Side-chain edits at the interface between a minibinder and DinB

A methionine of the target, the Bacteroidota damage-inducible protein DinB, lay where the first and third helices of a 69-residue minibinder converged on its surface. All structures and effects described here were computed by comparing predicted complexes, and none was measured.

Target sequence: MHLQNLTTRFIRYNLWANERLASWLMTVDRNILYEKTGSSFGTIDRTLQHMLSAQIYWLTLFTKGQITEFSQPIRENAVDQIIADLIISSQQLIDGLSVLNEQQLTERIKVSDSTQSRYEYILHIVNHGSYHRGQVVTMCRALGITGEIPVTDYDAYLWWIENM

Starting binder sequence: MSEKEQQRELDDRFLEALRRFAASGDPGEKERLRAELIRILEEHERRFPKAKGPANVMRAIIERYVLRQ

Folding the sequences together gives this model.
């Protein structure tokens, strides 16, 4: 019960943070999102794609492929579809993971060369998102984007839910 | 209110309606929220025709998630 509340709140934070980042990115010149940087994935759009691919991987693993597959893109601009799918998969993670009970959350499962409790992988999903959101913001600043940067820290989320 | 602030207000309305749609177990409420999400996209396209990015994102969400529920 306590662990379920904690993990559900944390995975809901992941959606909130991705929505805030997406809302900001929707105002950014699309050329900037494709601009090369010295980052691990070369560009902002590739970093967003990595975040999406990771979320889809974990979503598929935890839901055994029950979540609807993403359809063929309707628009020519691939980064907008990546942004949309990031929001969609973040919501699907909530839908699939918030139903896990305490026993399921503490059950150890093997993923690749690691064996951890499910809740540790949920912590990883959200922490991984935070890691790359930090990279995206830094790349945007390095490419000359000015103005208000979205605050996506976990304590900002806690303030937000308490002051709604 | 600046045009950018007006766009953000519309984006926020979309995301709030999406959150309610996803959380709802009532078919009637889902149908009303689906219609609202479509109306918000149409309003965005009408009011901000040069801001194609946000409309593209909203359209993709509607077509790839909302209409498939």
């Amino acid at each position: 019960m306590h662990l379920q509340n904690l993990t559900t709140r944390f995975i809901r934070y992941n959606l909130w943070a991705n929505e805030r980042l997406a809302s900001w990115l929707m105002t950014v010149d699309r050329n900037i999102l494709y601009e090369k940087t010295g980052s691990s994935f070369g560009t902002i759009d590739r970093t967003l794609q990595h975040m999406l691919s990771a979320q889809i991987y974990w979503l598929t693993l935890f839901t055994k492929g029950q979540i609807t597959e993403f359809s063929q893109p309707i628009r020519e601009n691939a980064v907008d579809q990546i942004i949309a799918d990031l929001i969609i998969s973040s919501q699907q993670l909530i839908d699939g993971l918030s139903v896990l009970n305490e026993q399921q959350l503490t059950e150890r499962i093997k993923v690749s060369d690691s064996t951890q409790s499910r809740y540790e992988y949920i912590l990883h999903i959200v922490n991984h998102g935070s890691y790359h959101r930090g990279q995206v913001v830094t790349m945007c600043r390095a490419l000359g984007i000015t103005g208000e940067i979205p605050v996506t820290d976990y304590d900002a989320y806690l303030w937000w839910i308490e002051n709604m | 209110m600046s045009e950018k602030e007006q766009q953000r207000e519309l984006d926020d309305r979309f995301l709030e309606a999406l959150r309610r749609f996803a959380a709802s177990g009532d078919p009637g409420e889902k149908e009303r929220l689906r219609a609202e999400l479509i109306r918000i996209l149409e309003e965005h396209e009408r009011r901000f025709p040069k801001a194609k990015g946000p409309a593209n994102v909203m359209r993709a969400i509607i077509e790839r998630y909302v209409l498939r529920q």

In the binder's first helix, Asp11 rested on that methionine, Met26, while Leu15, Arg19 and Ala22 met target Glu19, Trp160 and Gln91, respectively. In its third helix, Pro54, Val57, Ile61 and Tyr65 covered a largely nonpolar strip formed by target Met26, Ile83, Ala84, Ile87 and Ile88. Alongside, binder Asn56 hydrogen-bonded to target Asp80, and binder Arg64 formed a salt bridge with target Asp85. Each mutant was made from, and compared with, the best binder so far, termed the reference.

The first mutant, p.Val57Phe, enlarged a residue seated among target Met26, Asp80, Ile83 and Ala84. Its predicted effect on binding was strongly negative. No reliable bound arrangement emerged, suggesting that a hollow suited to valine could not accommodate an aromatic ring.

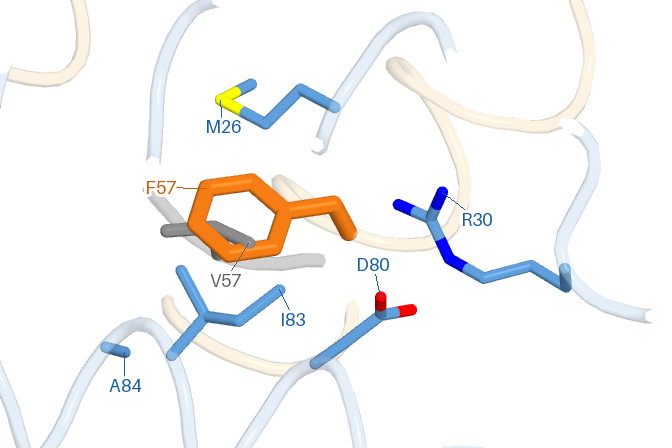
The p.Val57Phe site, with the old side chain in gray, the new one in orange, and target Met26, Arg30, Asp80, Ile83 and Ala84 in blue. Each close-up shows one of several predicted models, with close polar atoms joined by dashes; a bond that most other predictions lack is treated as absent in the text.

In p.Leu37Met + p.Glu45Gln, both edits fell on second-helix residues without persistent target contacts. Modelled association was favored over that of the starting design, and this mutant became the reference. Neither new side chain engaged the target, although binder Asp12 gained a hydrogen bond to target Ser23. Any benefit was presumably indirect.

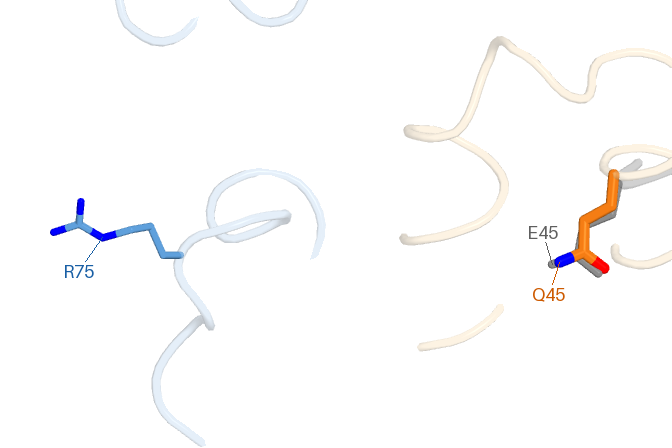
The p.Glu45Gln site with target Arg75.

The mutant p.Gln7Lys + p.Arg19Leu + p.Arg64Glu altered both contacting helices. Gln7 had grazed target Thr27, Arg19 had paired with target Glu19 and leaned on Trp160, and Arg64 had paired with target Asp85 and touched Phe70. Predicted binding trailed that of the reference. Lys7 made no lasting contact, Leu19 met target Leu15 and Trp160, and Glu64 hydrogen-bonded to target Gln81 but lay near Asp85. Losing both salt bridges and bringing like charges together probably outweighed the new contacts.

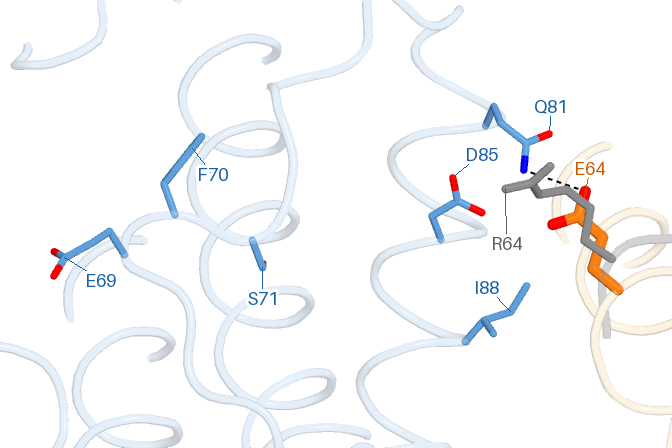
The p.Arg64Glu site with target Phe70, Gln81 and Asp85.

The edit p.Pro54Tyr replaced a proline lying against target Met26, early in the third helix. With it, affinity was predicted to fall sharply. Tyrosine reached target Met26 and Thr27, but binder Asp11 left the methionine and replaced Asp12 as the hydrogen-bond partner of target Ser23. The larger ring may have disturbed the seating of the first helix.

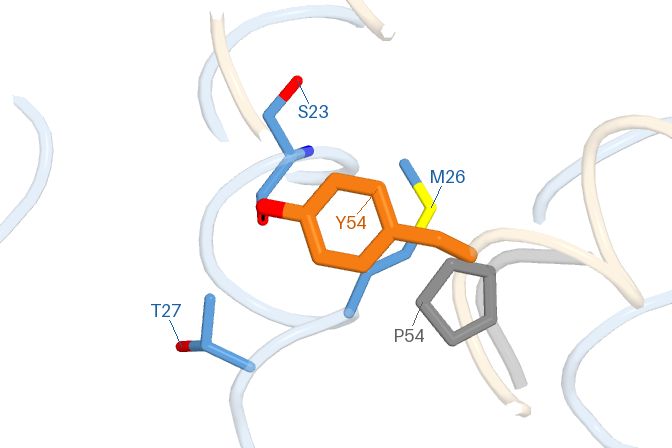
The p.Pro54Tyr site with target Ser23, Met26 and Thr27.

Two first-helix arginines changed in p.Arg8Glu + p.Arg19Lys. Arg8 had rested on target Trp24 and hydrogen-bonded to Thr27, while Arg19 had engaged target Glu19 and Trp160. The computed effect on binding was severely negative, and the binder could not be placed with confidence. Arginine's flat, positive end group suits tryptophan rings, so either replacement could have contributed.

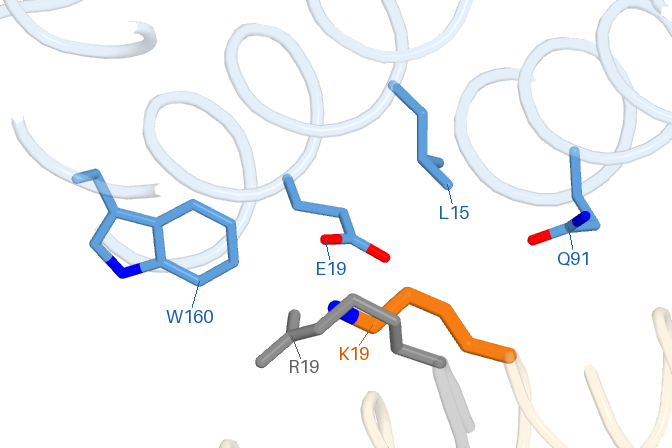
The p.Arg19Lys site with target Glu19 and Trp160.

The edit p.Ile61Val removed one carbon from a third-helix side chain spanning target Ala84, Ile87 and Ile88. Predicted association was disfavored relative to the reference. Valine retained target Ala84 and Ile88 but no longer reached Ile87, implying that isoleucine's extra length helped fill the hydrophobic strip.

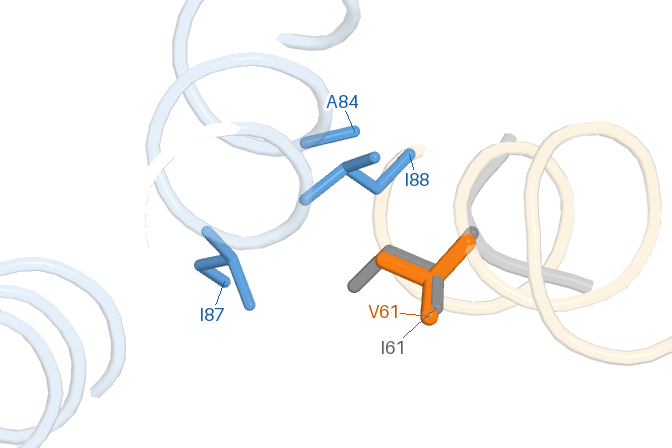
The p.Ile61Val site with target Ala84, Ile87 and Ile88.

In p.Gly53Ala + p.Ala60Tyr, two small third-helix residues grew. Gly53 had brushed target Asp80, and Ala60 had lightly touched target Ala84 and Ile88. Modelled binding fell far behind that of the reference, with no dependable complex. These positions probably had little spare room, although the two edits were not separated.

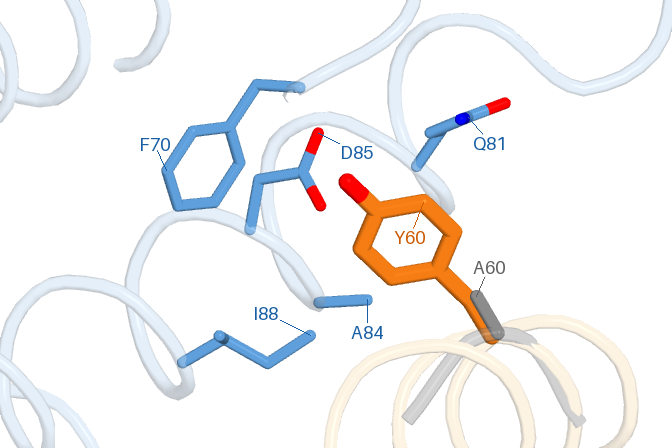
The p.Ala60Tyr edit superimposed on the reference pose, with target Gln81, Ala84, Asp85 and Ile88.

The edit p.Arg34Lys exchanged basic residues at a second-helix position with no regular target partner. Affinity was expected to hold steady, and the reference was retained. Lysine likewise stayed off the target, consistent with a tolerant position, although binder Lys4 gained a hydrogen bond to the backbone of target Thr27.

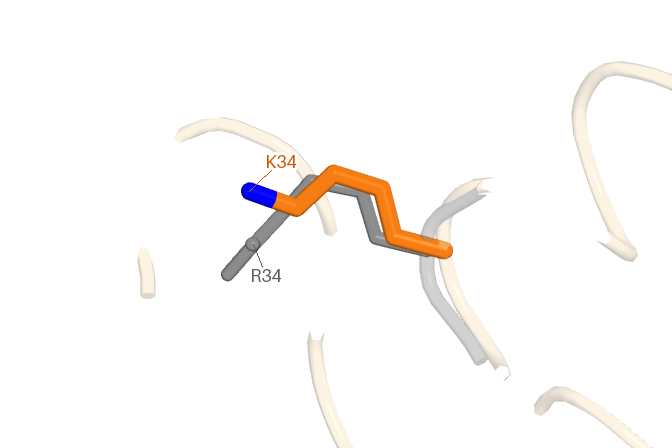
The p.Arg34Lys site, with no target residue near enough to be drawn.

The mutant p.Gly53Ala + p.Val57Glu changed the glycine beside target Asp80 and the valine among target Met26, Asp80, Ile83 and Ala84. The predicted effect was strongly negative, and no convincing binding mode remained. Burying a carboxylate in a mostly nonpolar hollow next to an aspartate was a plausible cause, but Ala53 could also have contributed.

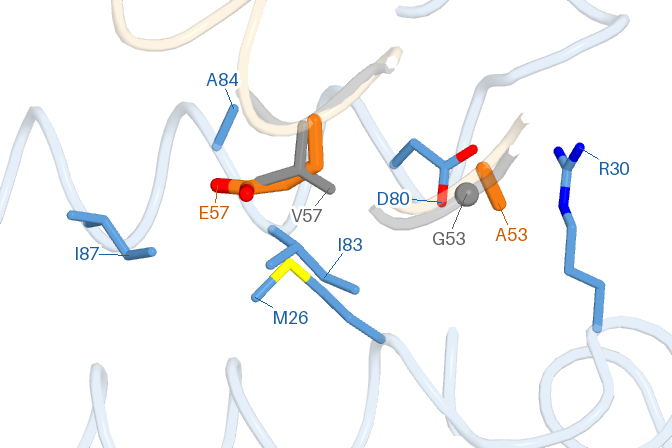
The p.Gly53Ala + p.Val57Glu edits superimposed on the reference pose, with target Met26, Asp80, Ile83 and Ala84.

The edits p.Lys4Asp + p.Gln7Leu + p.Arg68Tyr lay near the binder's ends. Lys4 and Gln7 had skimmed target Thr27, and Arg68 had just reached target Thr68 and Glu69. Computed association was heavily disfavored. None of the replacements held a contact, and binder Asp12 lost its hydrogen bond to target Ser23. Removing positive charge may have mattered, but such modest contact changes did not explain the size of the loss.

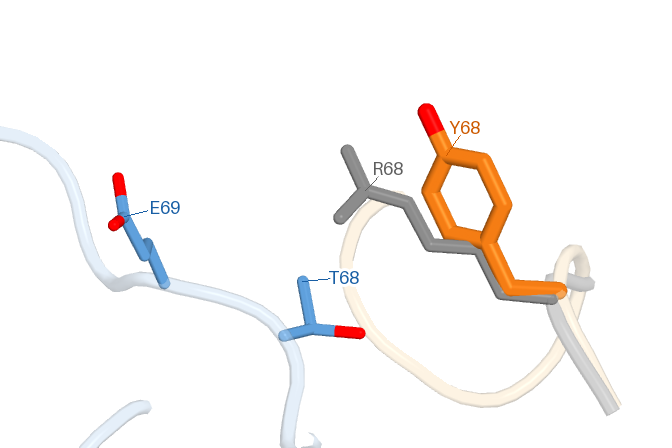
The p.Arg68Tyr site with target Thr68 and Glu69.

The mutant p.Pro54Arg + p.Val57Ala + p.Tyr65Thr replaced the proline on target Met26, the valine in the adjacent hollow, and the tyrosine on target Ile88 and Gln91. Predicted binding lagged far behind that of the reference, and the binder's placement became uncertain. Packing was probably lost along much of the third helix, with no single edit identifiable as the cause.

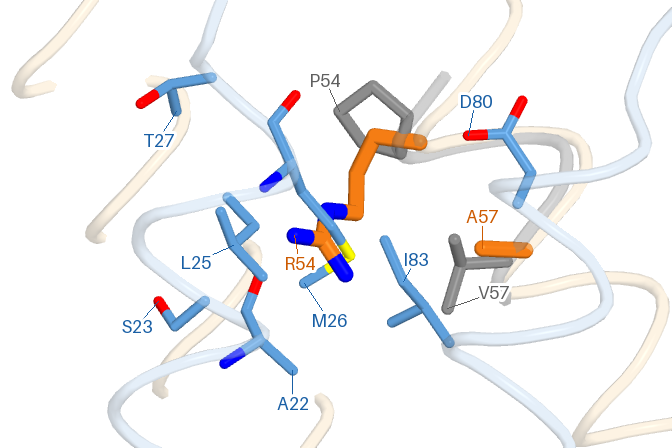
The p.Pro54Arg + p.Val57Ala edits superimposed on the reference pose, with target Met26, Thr27, Asp80 and Ile83.

Next came p.Asp12Asn + p.Ala23Glu + p.Ala60Gly. Asp12 had hydrogen-bonded to target Ser23, Ala23 had lacked a stable partner, and Ala60 had grazed target Ala84 and Ile88. Affinity was predicted to rise, and all three edits entered the reference. Binder Glu23 formed a salt bridge with target Arg12, Asn12 only brushed target Ser23, and Gly60 kept its light contacts. Binder Asp11 left target Met26, and Arg19 lost its bridge to target Glu19. The new charge pair was a plausible source of the gain, but was never tested alone.

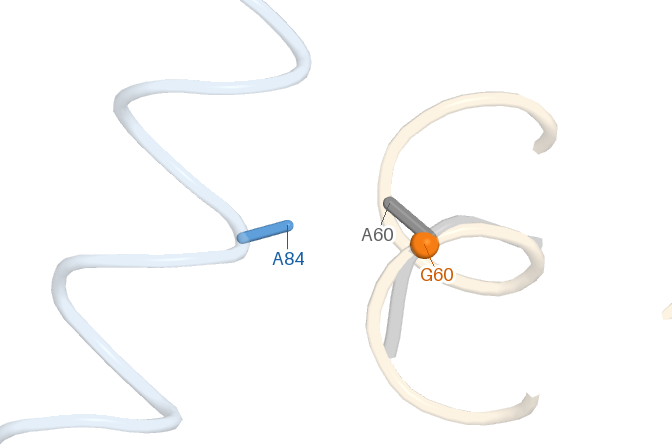
The p.Ala60Gly site with target Ala84.

The edit p.Tyr65Ile removed a ring that lay on target Ile88 and Gln91 and now also hydrogen-bonded to Asp95. Its modelled effect on binding was strongly negative. No trustworthy pose was obtained, perhaps because a short, branched side chain could supply neither the broad face nor the hydroxyl of tyrosine.

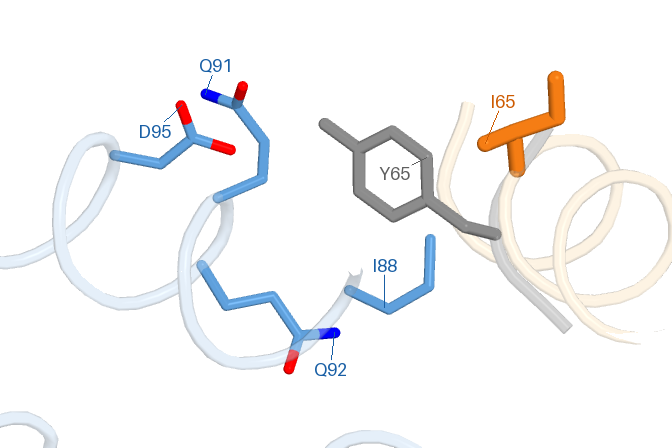
The p.Tyr65Ile site with target Ile88, Gln91, Gln92 and Asp95.

The edit p.Gln45Glu restored the original residue at a second-helix position without sustained target contact. Predicted association was on par with the reference, which kept Gln45. Glutamate found no partner either. This indifference pointed to p.Leu37Met as the likelier source of the earlier gain, though the surrounding sequence had since changed.

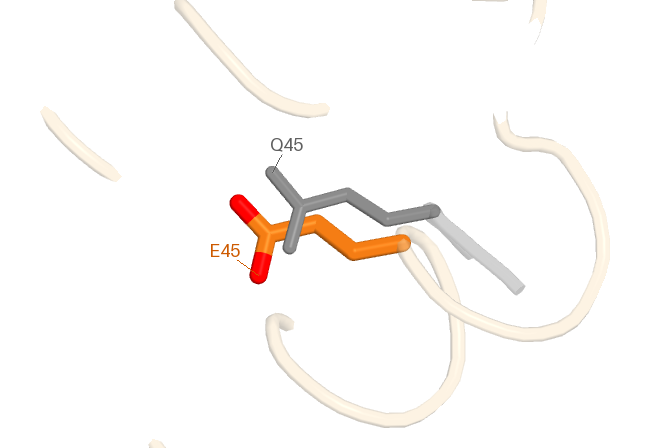
The p.Gln45Glu site, with no target residue within drawing range.

The edit p.Asp11Leu replaced a first-helix aspartate that by now only grazed target Ser23. Computed binding far surpassed that of the reference, and the edit was carried forward. Leucine settled against target Ser23 and Met26. Binder Arg8 gained packing against target Trp24 and Thr27, and Asn12 hydrogen-bonded to target Ser23, although Val57 lost touch with target Met26. A nonpolar side chain probably covered the methionine without the cost of stripping water from a charge, and seated the first helix more closely.

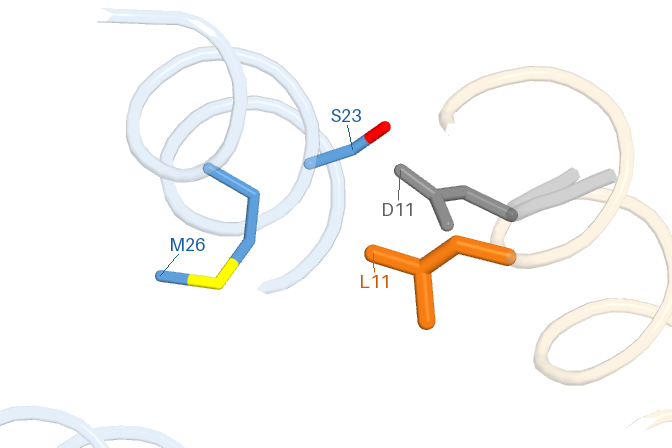
The p.Asp11Leu site with target Ser23 and Met26.

The mutant p.Gly53Asp + p.Arg64Asn + p.Tyr65Asp made the third helix more acidic. Gly53 had bordered target Met26, Arg30 and Asp80, Arg64 had paired with target Asp85, and Tyr65 had engaged target Ile88, Gln91, Gln92 and Asp95. Affinity was predicted to drop steeply, with no credible complex. Repulsion from the target's aspartates may have compounded the removal of the ring and the salt bridge.

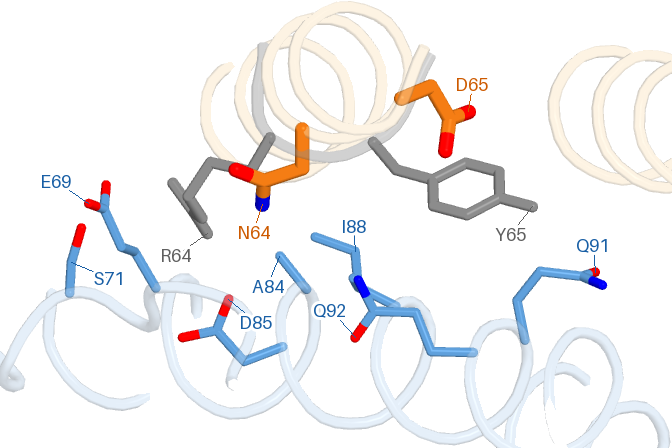
The p.Arg64Asn + p.Tyr65Asp edits superimposed on the reference pose, with target Asp85, Ile88, Gln91 and Gln92.

In p.Arg8Glu + p.Leu15Val, the original arginine had hydrogen-bonded to target Ser23 and lain across Trp24 and Thr27, while the leucine had spanned target Glu19 and Ile87. The predicted effect was strongly negative. Glu8 scarcely reached target Trp24 and Thr27, Val15 kept only target Glu19, and binder Asn12 lost its hydrogen bond. Both shorter side chains appeared to loosen the first helix, in unknown proportions.

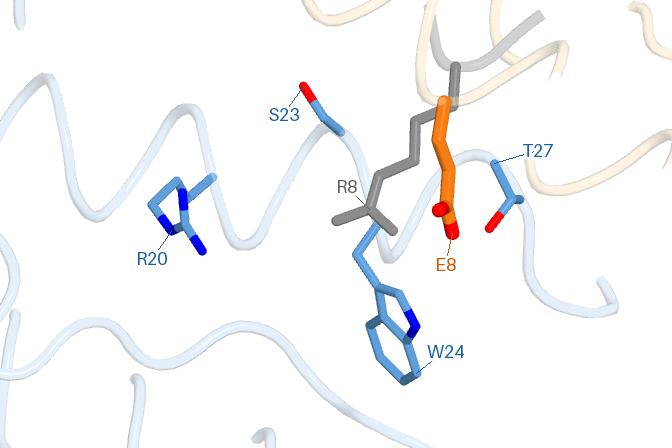
The p.Arg8Glu site with target Arg20, Ser23, Trp24 and Thr27.

The edit p.Tyr65Leu put an aliphatic residue in place of the ring that covered target Ile88, Gln91 and Gln92 and hydrogen-bonded to Asp95. Modelled association was disfavored relative to the reference. Leucine retained only target Gln91, and binder Leu15 lost target Ile87. Hydrophobicity alone seemed an incomplete substitute for tyrosine's shape and hydroxyl.

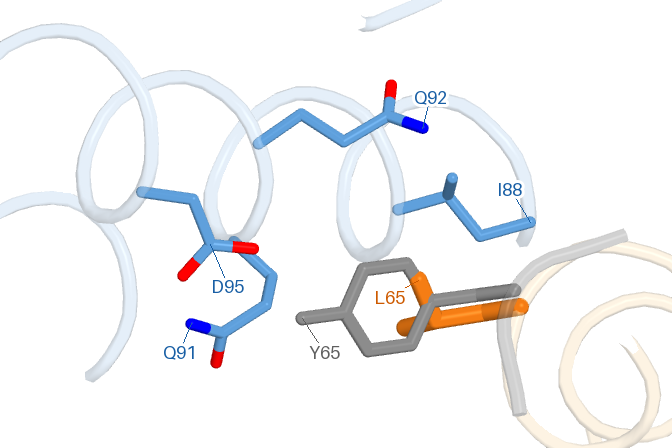
The p.Tyr65Leu site with target Ile88, Gln91, Gln92 and Asp95.

The edit p.Tyr65Arg replaced the same tyrosine, lying between target Ile88 and Asp95, with a positive side chain. Predicted binding trailed that of the reference by a wide margin. Arginine formed a salt bridge with target Asp95 and a hydrogen bond to Gln91, but gave up the ring's packing. Contacts also shifted elsewhere, with binder Leu11, Leu15 and Ala22 losing some and Leu18, Val57 and Arg64 gaining others. Complementary charge apparently could not replace the aromatic surface.

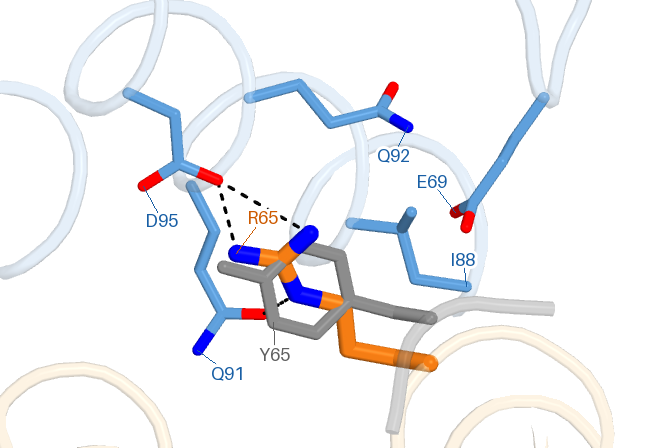
The p.Tyr65Arg site with target Ile88, Gln91, Gln92 and Asp95.

The best design overall carried p.Asp11Leu + p.Asp12Asn + p.Ala23Glu + p.Leu37Met + p.Glu45Gln + p.Ala60Gly. It was predicted to bind far better than the starting design, through a confidently modelled interface.

Final binder sequence: MSEKEQQRELLNRFLEALRRFAESGDPGEKERLRAEMIRILEEHQRRFPKAKGPANVMRGIIERYVLRQ

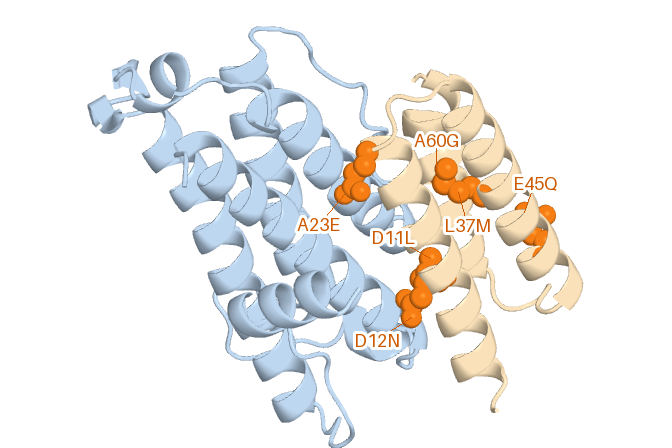
The final complex, with the target in pale blue, the binder in pale orange, and side chains differing from the start as orange spheres.

Taken together, the predictions favored a closely fitted nonpolar center. The clearest gain came from leucine at binder position 11, against target Met26. In the third helix, they preferred a compact valine at 57, an isoleucine at 61 long enough to reach target Ile87, and proline over tyrosine at 54. Tyrosine at 65, with its ring on target Ile88 and its hydrogen bond to Asp95, outperformed every replacement tried.

Around this center, the predictions favored complementary partners, although the evidence came from combined edits: binder Arg8 on target Trp24, Leu15 on target Ile87, Arg19 on target Trp160, Glu23 beside target Arg12, and Arg64 and Arg68 beside target Asp85 and Glu69. They argued against bulky residues at binder positions 54, 57 and probably 60, against shortening the central hydrophobic side chains, and against acidic residues facing target Asp80, Asp85 and Asp95. A new salt bridge did not compensate for lost aromatic packing at position 65.